# Designing an antibody against sporulation initiation phosphotransferase F

The target was sporulation initiation phosphotransferase F from Myxococcales, or possibly one domain of it: MKVLIADDEPRIAKSLARIIESYGYEPTLARDGLEAWELFAEDPQIWGLVITDIRMPKLDGVALVKRIRACGSDIRVVFISGHGEVPDVEGVAPAMFLAKPFRRAQLLDALNGI

The starting antibody Fv, with each chain numbered sequentially: VH: QVQLQESGPGLVAPSQSLSITCTVSGFSLSDYGVNWVRQPPGKGLEWLGMIFRSGNTHYNSALKSRLSISKDNSKSQVFLKMNSLHTDDTARYYCARSERNNIAYWGQGTTLTVSS VL: DIVLTQSPASLSASVGETVTITCRASGNLYGVVAWYQQKQGKSPQLLVYSAYYLEDGVPSRFSGSGSGTQYSLKINSLQPEDFGSYYCQHNLAFPRTFGGGTKLEIK

Predicted complex (target, then binder):
Amino acid sequence: MKVLIADDEPRIAKSLARIIESYGYEPTLARDGLEAWELFAEDPQIWGLVITDIRMPKLDGVALVKRIRACGSDIRVVFISGHGEVPDVEGVAPAMFLAKPFRRAQLLDALNGI
Amino acid sequence: QVQLQESGPGLVAPSQSLSITCTVSGFSLSDYGVNWVRQPPGKGLEWLGMIFRSGNTHYNSALKSRLSISKDNSKSQVFLKMNSLHTDDTARYYCARSERNNIAYWGQGTTLTVSS
Amino acid sequence: DIVLTQSPASLSASVGETVTITCRASGNLYGVVAWYQQKQGKSPQLLVYSAYYLEDGVPSRFSGSGSGTQYSLKINSLQPEDFGSYYCQHNLAFPRTFGGGTKLEIK
Repeated sequence: MKVLIADDEPRIAKSLARIIESYGYEPTLARDGLEAWELFAEDPQIWGLVITDIRMPKLDGVALVKRIRACGSDIRVVFISGHGEVPDVEGVAPAMFLAKPFRRAQLLDALNGI
Repeated sequence: QVQLQESGPGLVAPSQSLSITCTVSGFSLSDYGVNWVRQPPGKGLEWLGMIFRSGNTHYNSALKSRLSISKDNSKSQVFLKMNSLHTDDTARYYCARSERNNIAYWGQGTTLTVSS
Repeated sequence: DIVLTQSPASLSASVGETVTITCRASGNLYGVVAWYQQKQGKSPQLLVYSAYYLEDGVPSRFSGSGSGTQYSLKINSLQPEDFGSYYCQHNLAFPRTFGGGTKLEIK
């Protein structure tokens, strides 16, 4: 399964990618929401999951997912949010929320759709 | 160097079928999608459809019953087929490579005239 | 389908003037708008992508702006090579659609 990871913090993005690979999935990293959108839109049907931070330069995670929904995709999305962030779920469903800090097991639960 | 070149029959009678070939070089069709766009004489651009690198296709809503886009990755060719031609299908036909969800590299285009 | 309506359909201007071309969409594009230039007898060329970003090699006198259903292309200090036709396009969803075009002519 191809997984798109959008996070502007390189160390976090690489750590997520290693976890995703260890579970047999194929990660692709995007440095910001605009790059993530460009990678997604290049062939929308090949993706199985989007993992995105909320705050990113150029295009934030909510704006990214609104584009994804507006193009007709119902792909599974996991938002990764910092302390005190409240995700706006209007226009982004279906979506899951994973608060930082999170453990590996919590990420696995999100990947399994529980 | 990225290049796309369209080749087609030039002149076709109404009700017949069209086949235009887009030959590409400087990139692989397994890595990039290709769009088809036409322009009637003196008029604007009309998106016809595209084929993704995966082989999935999308078509112009008004034309999709008459259109088929396919490719052969090993020959570096993309094919546009259109059935039941009308004189209104007279246009310059372009193939163009997608670049990060944009149409960035265009061929020269080839002219199709539909006339009896 | 998302319909794009460009205005004006044609425009006459002199070298050195600043012009603005507008594109109205029948639905929210979320900034997923591109602008193309087509010179007489030539293939279209991408100028602006994702509403705001210049394609490599495009002069900084071009700029894109807008949000929601309204987008604009601005050309500061027109040069002789800027005359031709301009098209907006959305890449948000399928089918893709172009605006009707704006012909920019020398006054």

All structures here were computed, and the effects on binding are predictions that have not been tested by experiment.

1. The first design changed Y to W at light-chain position 49, a framework site where the tyrosine only grazed the target's E38. The predicted grip on the target loosened sharply, and the starting antibody was kept. The variant could not be placed reliably on the target. The larger ring may not have fitted, though such a marginal contact does little to explain the loss.

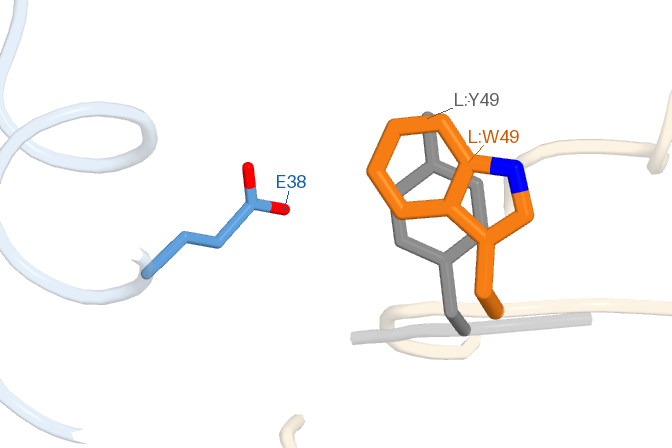
Light-chain Y to W at position 49 near the target's E38, with the old side chain in gray, the new one in orange and target residues in blue. Here and below, any dashes link polar atoms that lie close in one sampled model; some don't hold up in repeat predictions, and the text doesn't count them.

2. In CDR-L3, light-chain L92 rested against the target's W37 and A70, and this design changed it to F. With that substitution, the complex was predicted to be far less stable, so it was dropped. No dependable binding position emerged. A rigid aromatic ring may suit this hydrophobic spot less well than a smaller, branched leucine.

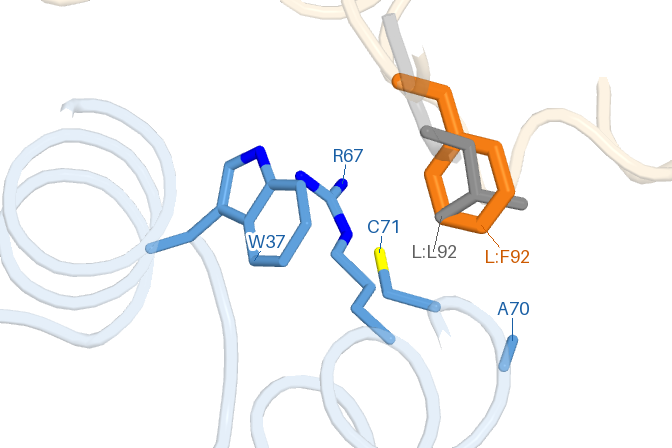
Light-chain L to F at position 92, with the target's W37, R67, A70 and C71.

3. This design paired N to L at heavy-chain position 56 with Y to A at light-chain position 53. The asparagine, in CDR-H2, hydrogen-bonded to the target's Q45, and the tyrosine, in CDR-L2, lay against L34. The pair was expected to weaken binding greatly and was not kept. The modelled placement was uncertain. Leucine cannot make a side-chain hydrogen bond and alanine offers little packing surface, so either could have been responsible.

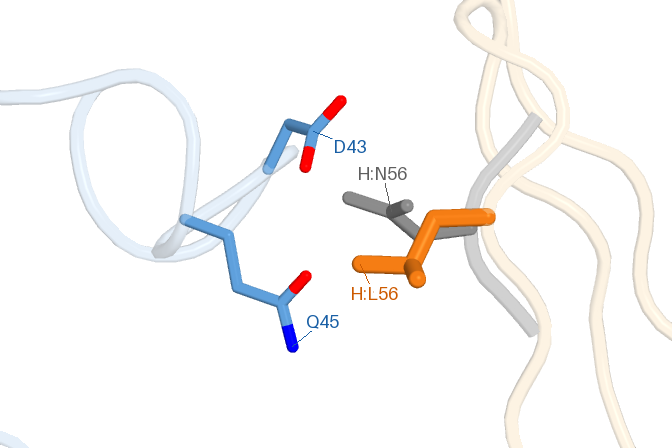
Heavy-chain N to L at position 56, laid onto the earlier design's pose beside the target's D43 and Q45.

4. Next came F to R at heavy-chain position 52, in CDR-H2, where the ring sat against the target's E42, D43 and P44. This left the antibody a stronger predicted binder and became the best design so far. The arginine hydrogen-bonded to the backbone of A41 and E42 while staying in contact with D43. A positively charged hydrogen-bond donor probably suited this acidic stretch better than a nonpolar ring.

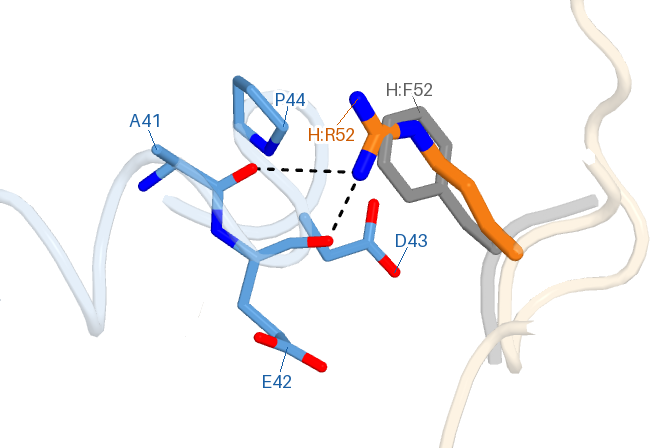
Heavy-chain F to R at position 52, with the target's A41, E42, D43 and P44.

5. Light-chain Y30, in CDR-L1, touched the target's K66 and A70 and made a backbone hydrogen bond to R67. Changing it to L produced about the same predicted binding as the best design so far, which stayed in place. The leucine lay against K66 and R67, and light-chain L92 also reached R67. The backbone bond survived, which may be why the side chain mattered little.

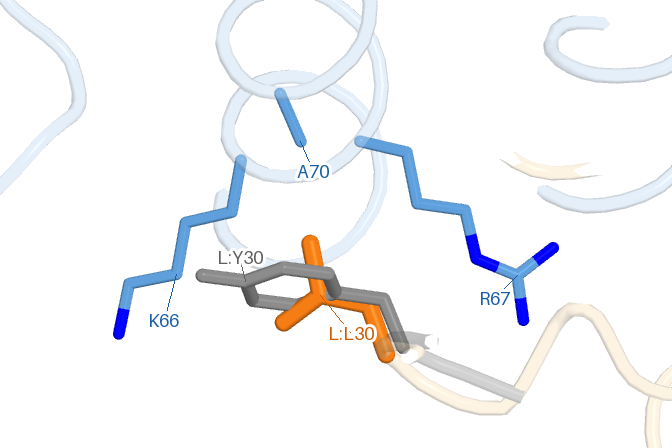
Light-chain Y to L at position 30, with the target's K66, R67 and A70.

6. This design changed R to Y at heavy-chain position 53, a CDR-H2 residue that only brushed the target's D43 and I46. The substitution brought a steep decline in predicted binding and was set aside. The variant had no trustworthy placement, and arginine's faint contacts did not explain the result.

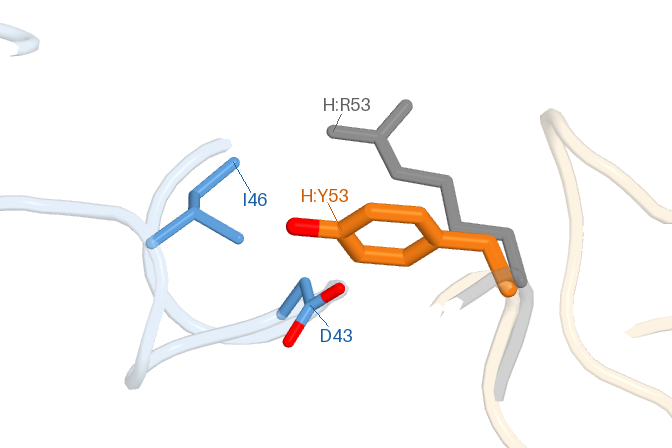
Heavy-chain R to Y at position 53, laid onto the earlier design's pose beside the target's D43 and I46.

7. Three substitutions came together: T to K at heavy-chain position 57, E to H at heavy-chain position 99, and A to K at light-chain position 93. Neither heavy-chain residue had a steady target contact, and the alanine, in CDR-L3, just reached C71. The predicted grip tightened, and all three were carried forward. Heavy-chain K57 still made no lasting contact, H99 in CDR-H3 grazed the target's E42, and light-chain K93 grazed A70 and C71. A more positive binder may have suited the acidic part of the site, but no single substitution could be credited.

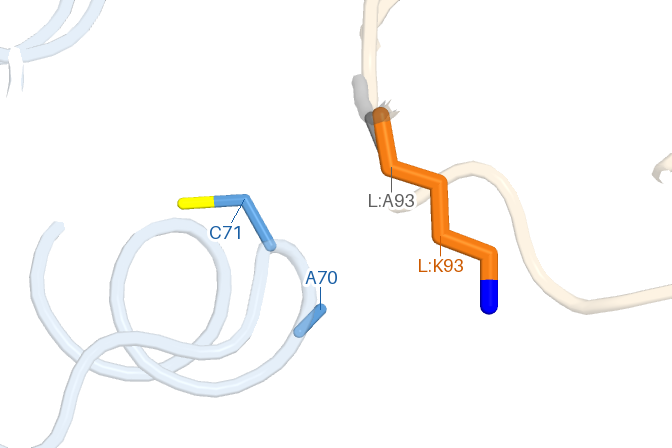
Light-chain A to K at position 93, with the target's A70 and C71.

8. This design combined R to Y at heavy-chain position 53 with F to P at light-chain position 94, in CDR-L3. By now the arginine formed a salt bridge with the target's D43, while the phenylalanine had no consistent contact. With both substitutions, the complex was predicted to be more stable, and this became the best design so far. The tyrosine spread over E42, D43 and I46, heavy-chain R52 gained packing against D43 and P44, and heavy-chain S54 gained a backbone hydrogen bond to D43. The proline stayed clear of the target. Since the same tyrosine had fared badly in design 6, its effect probably depended on the proline, the substitutions from design 7, or both.

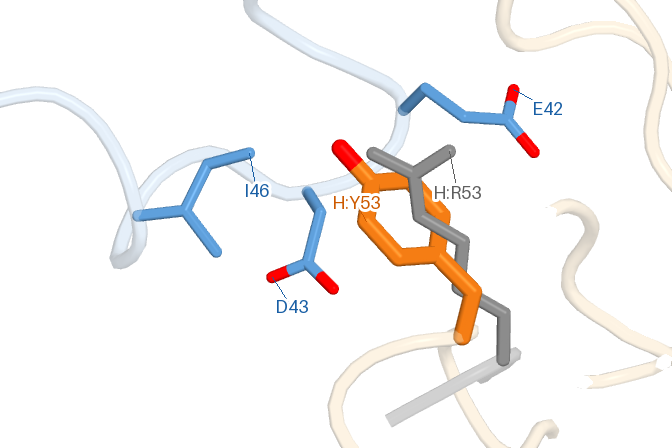
Heavy-chain R to Y at position 53, with the target's E42, D43 and I46.

9. Two light-chain substitutions followed, S to I at position 50 and K to M at position 93. The serine, in CDR-L2, hydrogen-bonded to the target's R67, and the lysine rested against C71. Together they were expected to weaken binding severely, and neither was kept. The model found no convincing placement. Isoleucine has no hydroxyl to offer R67, a plausible cause, though the lost lysine charge may also have counted.

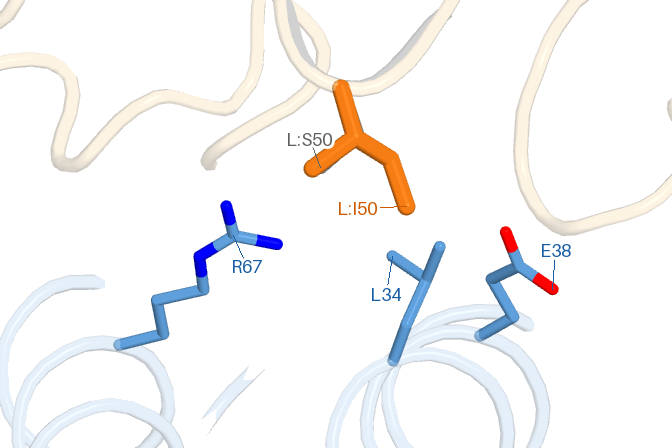
Light-chain S to I at position 50, laid onto the earlier design's pose with the target's L34, E38 and R67.

10. In the heavy chain, this design changed R to H at position 52 and S to R at position 54. The arginine bonded to the backbone of the target's A41 and E42 and touched D43 and P44, while the serine held D43 through backbone and side-chain hydrogen bonds. The pair left a weaker predicted binder and was discarded. Histidine kept only the bond to E42's backbone, and the new arginine lay against I46 instead of bonding to D43. Heavy-chain Y53 also lost I46, and heavy-chain S98 lost its bond to E42. The thinner hydrogen-bond network was the likely cost.

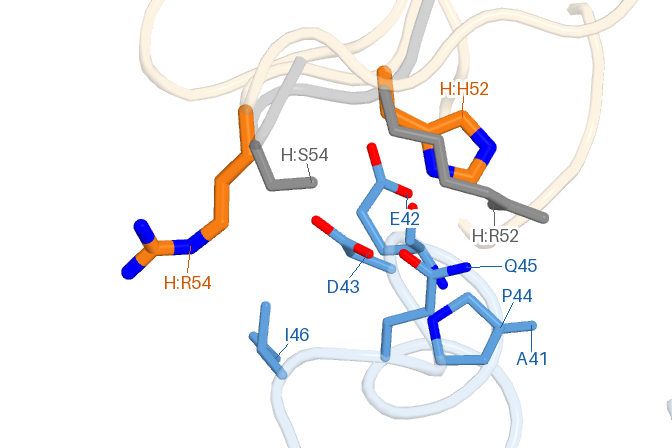
Heavy-chain R to H at position 52 and S to R at position 54, with the target's A41 through I46.

11. Here the light chain received Y to K at position 49 and Y to S at position 53. Y49 skimmed the target's L34 and E38, while Y53 lay against L34 and K58 and hydrogen-bonded to the K58 backbone. Compared with the best design so far, the pair produced much looser predicted binding and was dropped. Its position on the target was unresolved. As in design 3, shrinking Y53 probably removed useful packing, but position 49 had also proved sensitive on its own.

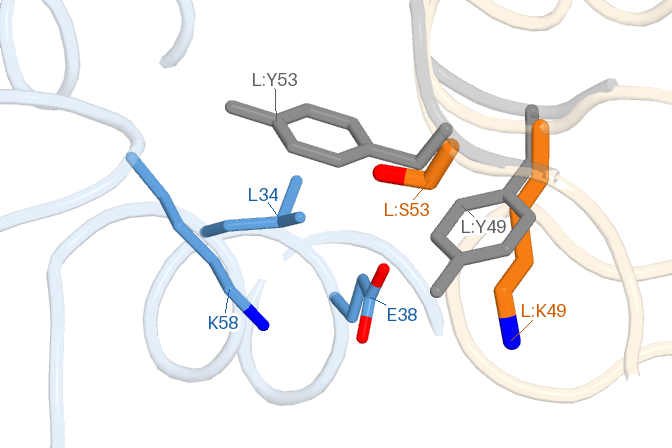
Light-chain Y to K at position 49 and Y to S at position 53, laid onto the earlier design's pose with the target's L34, E38 and K58.

12. This design changed N to T at heavy-chain position 56 and S to K at heavy-chain position 98, in CDR-H3. The old residues hydrogen-bonded to the target's Q45 and E42, respectively. Introducing the pair gave a decline in predicted binding, so it was not kept. Yet threonine still bonded to Q45, and lysine formed a salt bridge with E42. The contacts did not account for the decline.

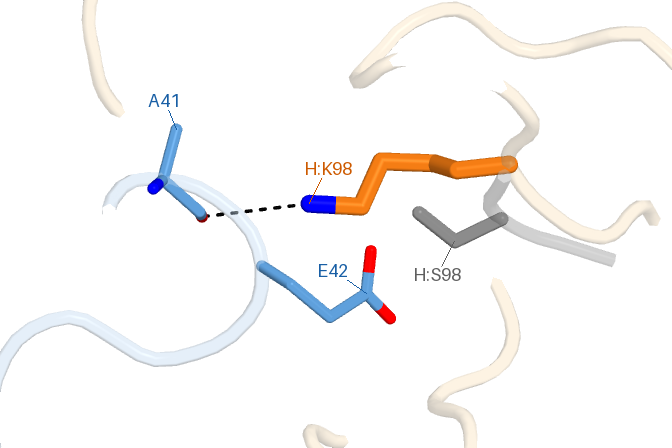
Heavy-chain S to K at position 98, with the target's A41 and E42.

13. Heavy-chain S98, with its hydrogen bond to the target's E42, was next changed to N alone. The predicted grip neither tightened nor loosened appreciably, and the serine stayed. Asparagine touched E42 without that bond, suggesting that packing could stand in for it.

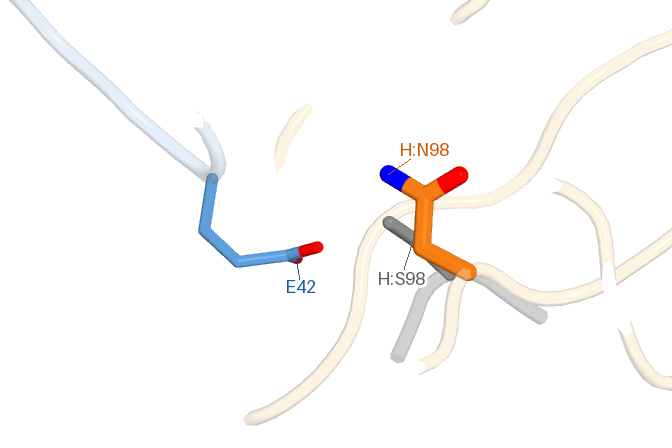
Heavy-chain S to N at position 98, with the target's E42.

14. This design joined Y to L at light-chain position 30 with Y to E at light-chain position 52, in CDR-L2. Y30 touched the target's K66 and A70 and bonded through its backbone to R67, whereas Y52 had no regular contact. With both substitutions, the modelled complex was more stable, making this the best design so far. Leucine kept the backbone bond and leaned on R67, and glutamate made no steady contact. The leucine had been neutral in design 5, so the glutamate may have helped, perhaps by distant attraction to the target's basic residues. It was never tried alone, however, and the surrounding sequence had changed.

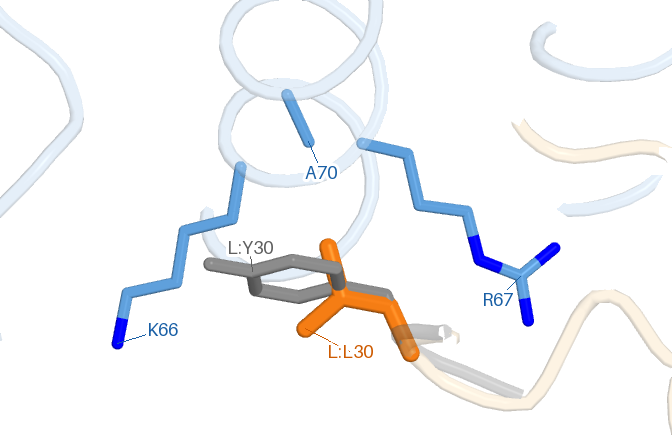
Light-chain Y to L at position 30, with the target's K66, R67 and A70.

15. The light chain then received Y to P at position 49 and L to F at position 92. The tyrosine lightly touched the target's L34 and E38, and the leucine sat against W37 and A70. The pair was expected to weaken binding greatly and was rejected. Phenylalanine touched W37, R67 and A70, but proline had no stable contact, and neighboring light-chain S50 lost its bond to R67. Proline may have distorted the backbone there, although the phenylalanine had already been costly alone.

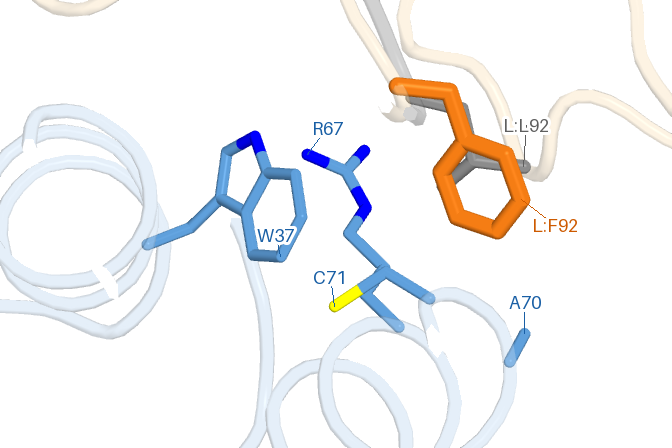
Light-chain L to F at position 92, with the target's W37, R67, A70 and C71.

16. This design changed G to N at heavy-chain position 33, in CDR-H1, and L to F at light-chain position 30. The glycine scarcely reached the target's E42, while the leucine touched R67 and made a backbone bond to it. The result was about as good a predicted binder, and neither substitution was adopted. Asparagine bonded to E42's backbone and side chain, and phenylalanine touched K66 and A70 while keeping the R67 bond. Heavy-chain R52 lost contact with P44, so gains and losses may have cancelled.

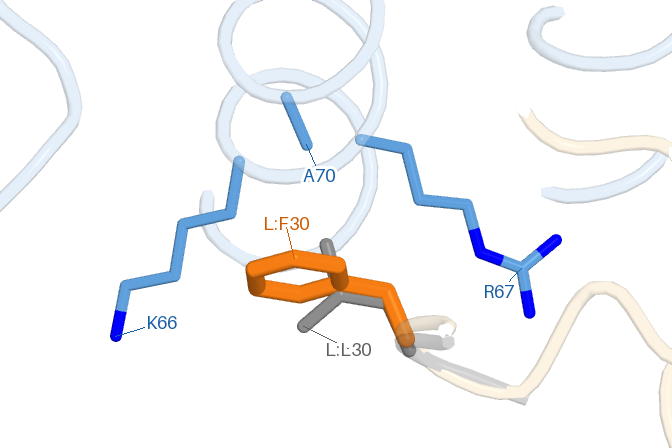
Light-chain L to F at position 30, with the target's K66, R67 and A70.

17. This design combined S to Y at heavy-chain position 54, L to M at light-chain position 92, and K to F at light-chain position 93. The serine hydrogen-bonded to the target's D43, the leucine touched W37 and A70, and the lysine touched C71. Against the best design so far, the three produced looser predicted binding and were not kept. Both light-chain replacements retained their partners, and light-chain L30 gained K66. The tyrosine, however, traded the D43 bonds for contact with I46, while heavy-chain R52 lost P44 and heavy-chain Y53 lost I46. As in design 10, disruption around D43 was a likely contributor.

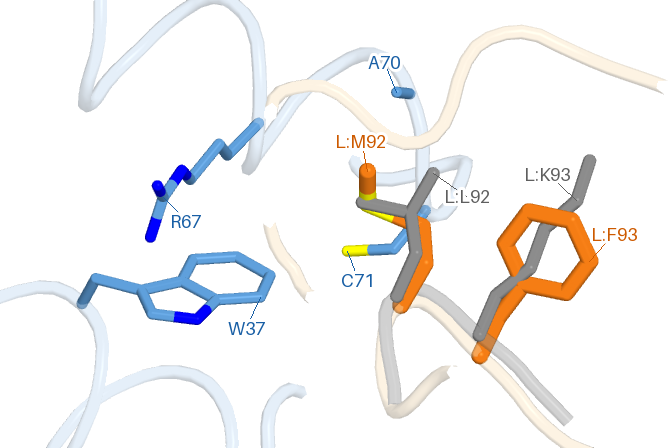
Light-chain L to M at position 92 and K to F at position 93, with the target's W37, R67, A70 and C71.

Design 14 was the best overall, with a confidently modelled interface and far better predicted binding than the start. Its heavy chain carried F to R at position 52, R to Y at 53, T to K at 57 and E to H at 99. Its light chain carried Y to L at position 30, Y to E at 52, A to K at 93 and F to P at 94.

The final sequence: VH: QVQLQESGPGLVAPSQSLSITCTVSGFSLSDYGVNWVRQPPGKGLEWLGMIRYSGNKHYNSALKSRLSISKDNSKSQVFLKMNSLHTDDTARYYCARSHRNNIAYWGQGTTLTVSS VL: DIVLTQSPASLSASVGETVTITCRASGNLLGVVAWYQQKQGKSPQLLVYSAEYLEDGVPSRFSGSGSGTQYSLKINSLQPEDFGSYYCQHNLKPPRTFGGGTKLEIK

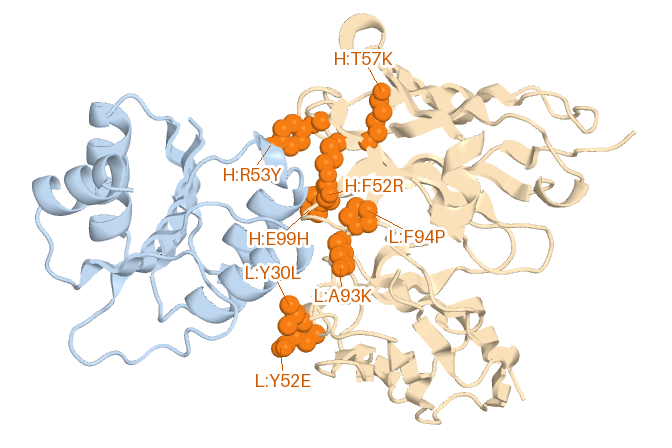
The whole final complex, with the target in pale blue, the binder in pale orange and side chains that differ from the start as orange spheres.

Against the target's acidic stretch around E38, E42 and D43, the predictions favored a heavy chain rich in hydrogen-bond donors. That meant arginine at position 52 to reach the backbone of A41 and E42, a small serine at 54 to hold D43, and asparagine at 56 for Q45. Tyrosine at 53 covered I46 but was favored only alongside other substitutions. Position 98 accepted serine or asparagine beside E42, and the unvaried R100 and N101 met E38 and A41.

For the light chain, the predictions favored leucine at position 92 against the target's W37 and A70, with the unvaried V32 beside W37 and R67. They also favored a serine hydroxyl at 50 for R67, tyrosine at 53 against L34 and K58, and lysine at 93 by C71, though these were only changed in combination. Position 30 bonded to R67 through its backbone and tolerated tyrosine, leucine or phenylalanine.

The predictions argued against replacing light-chain Y49, putting phenylalanine at light-chain 92, shrinking light-chain Y53, or placing a bulky residue at heavy-chain 54. Extra hydrogen bonds or a salt bridge to the target's E42 did not guarantee better predicted binding.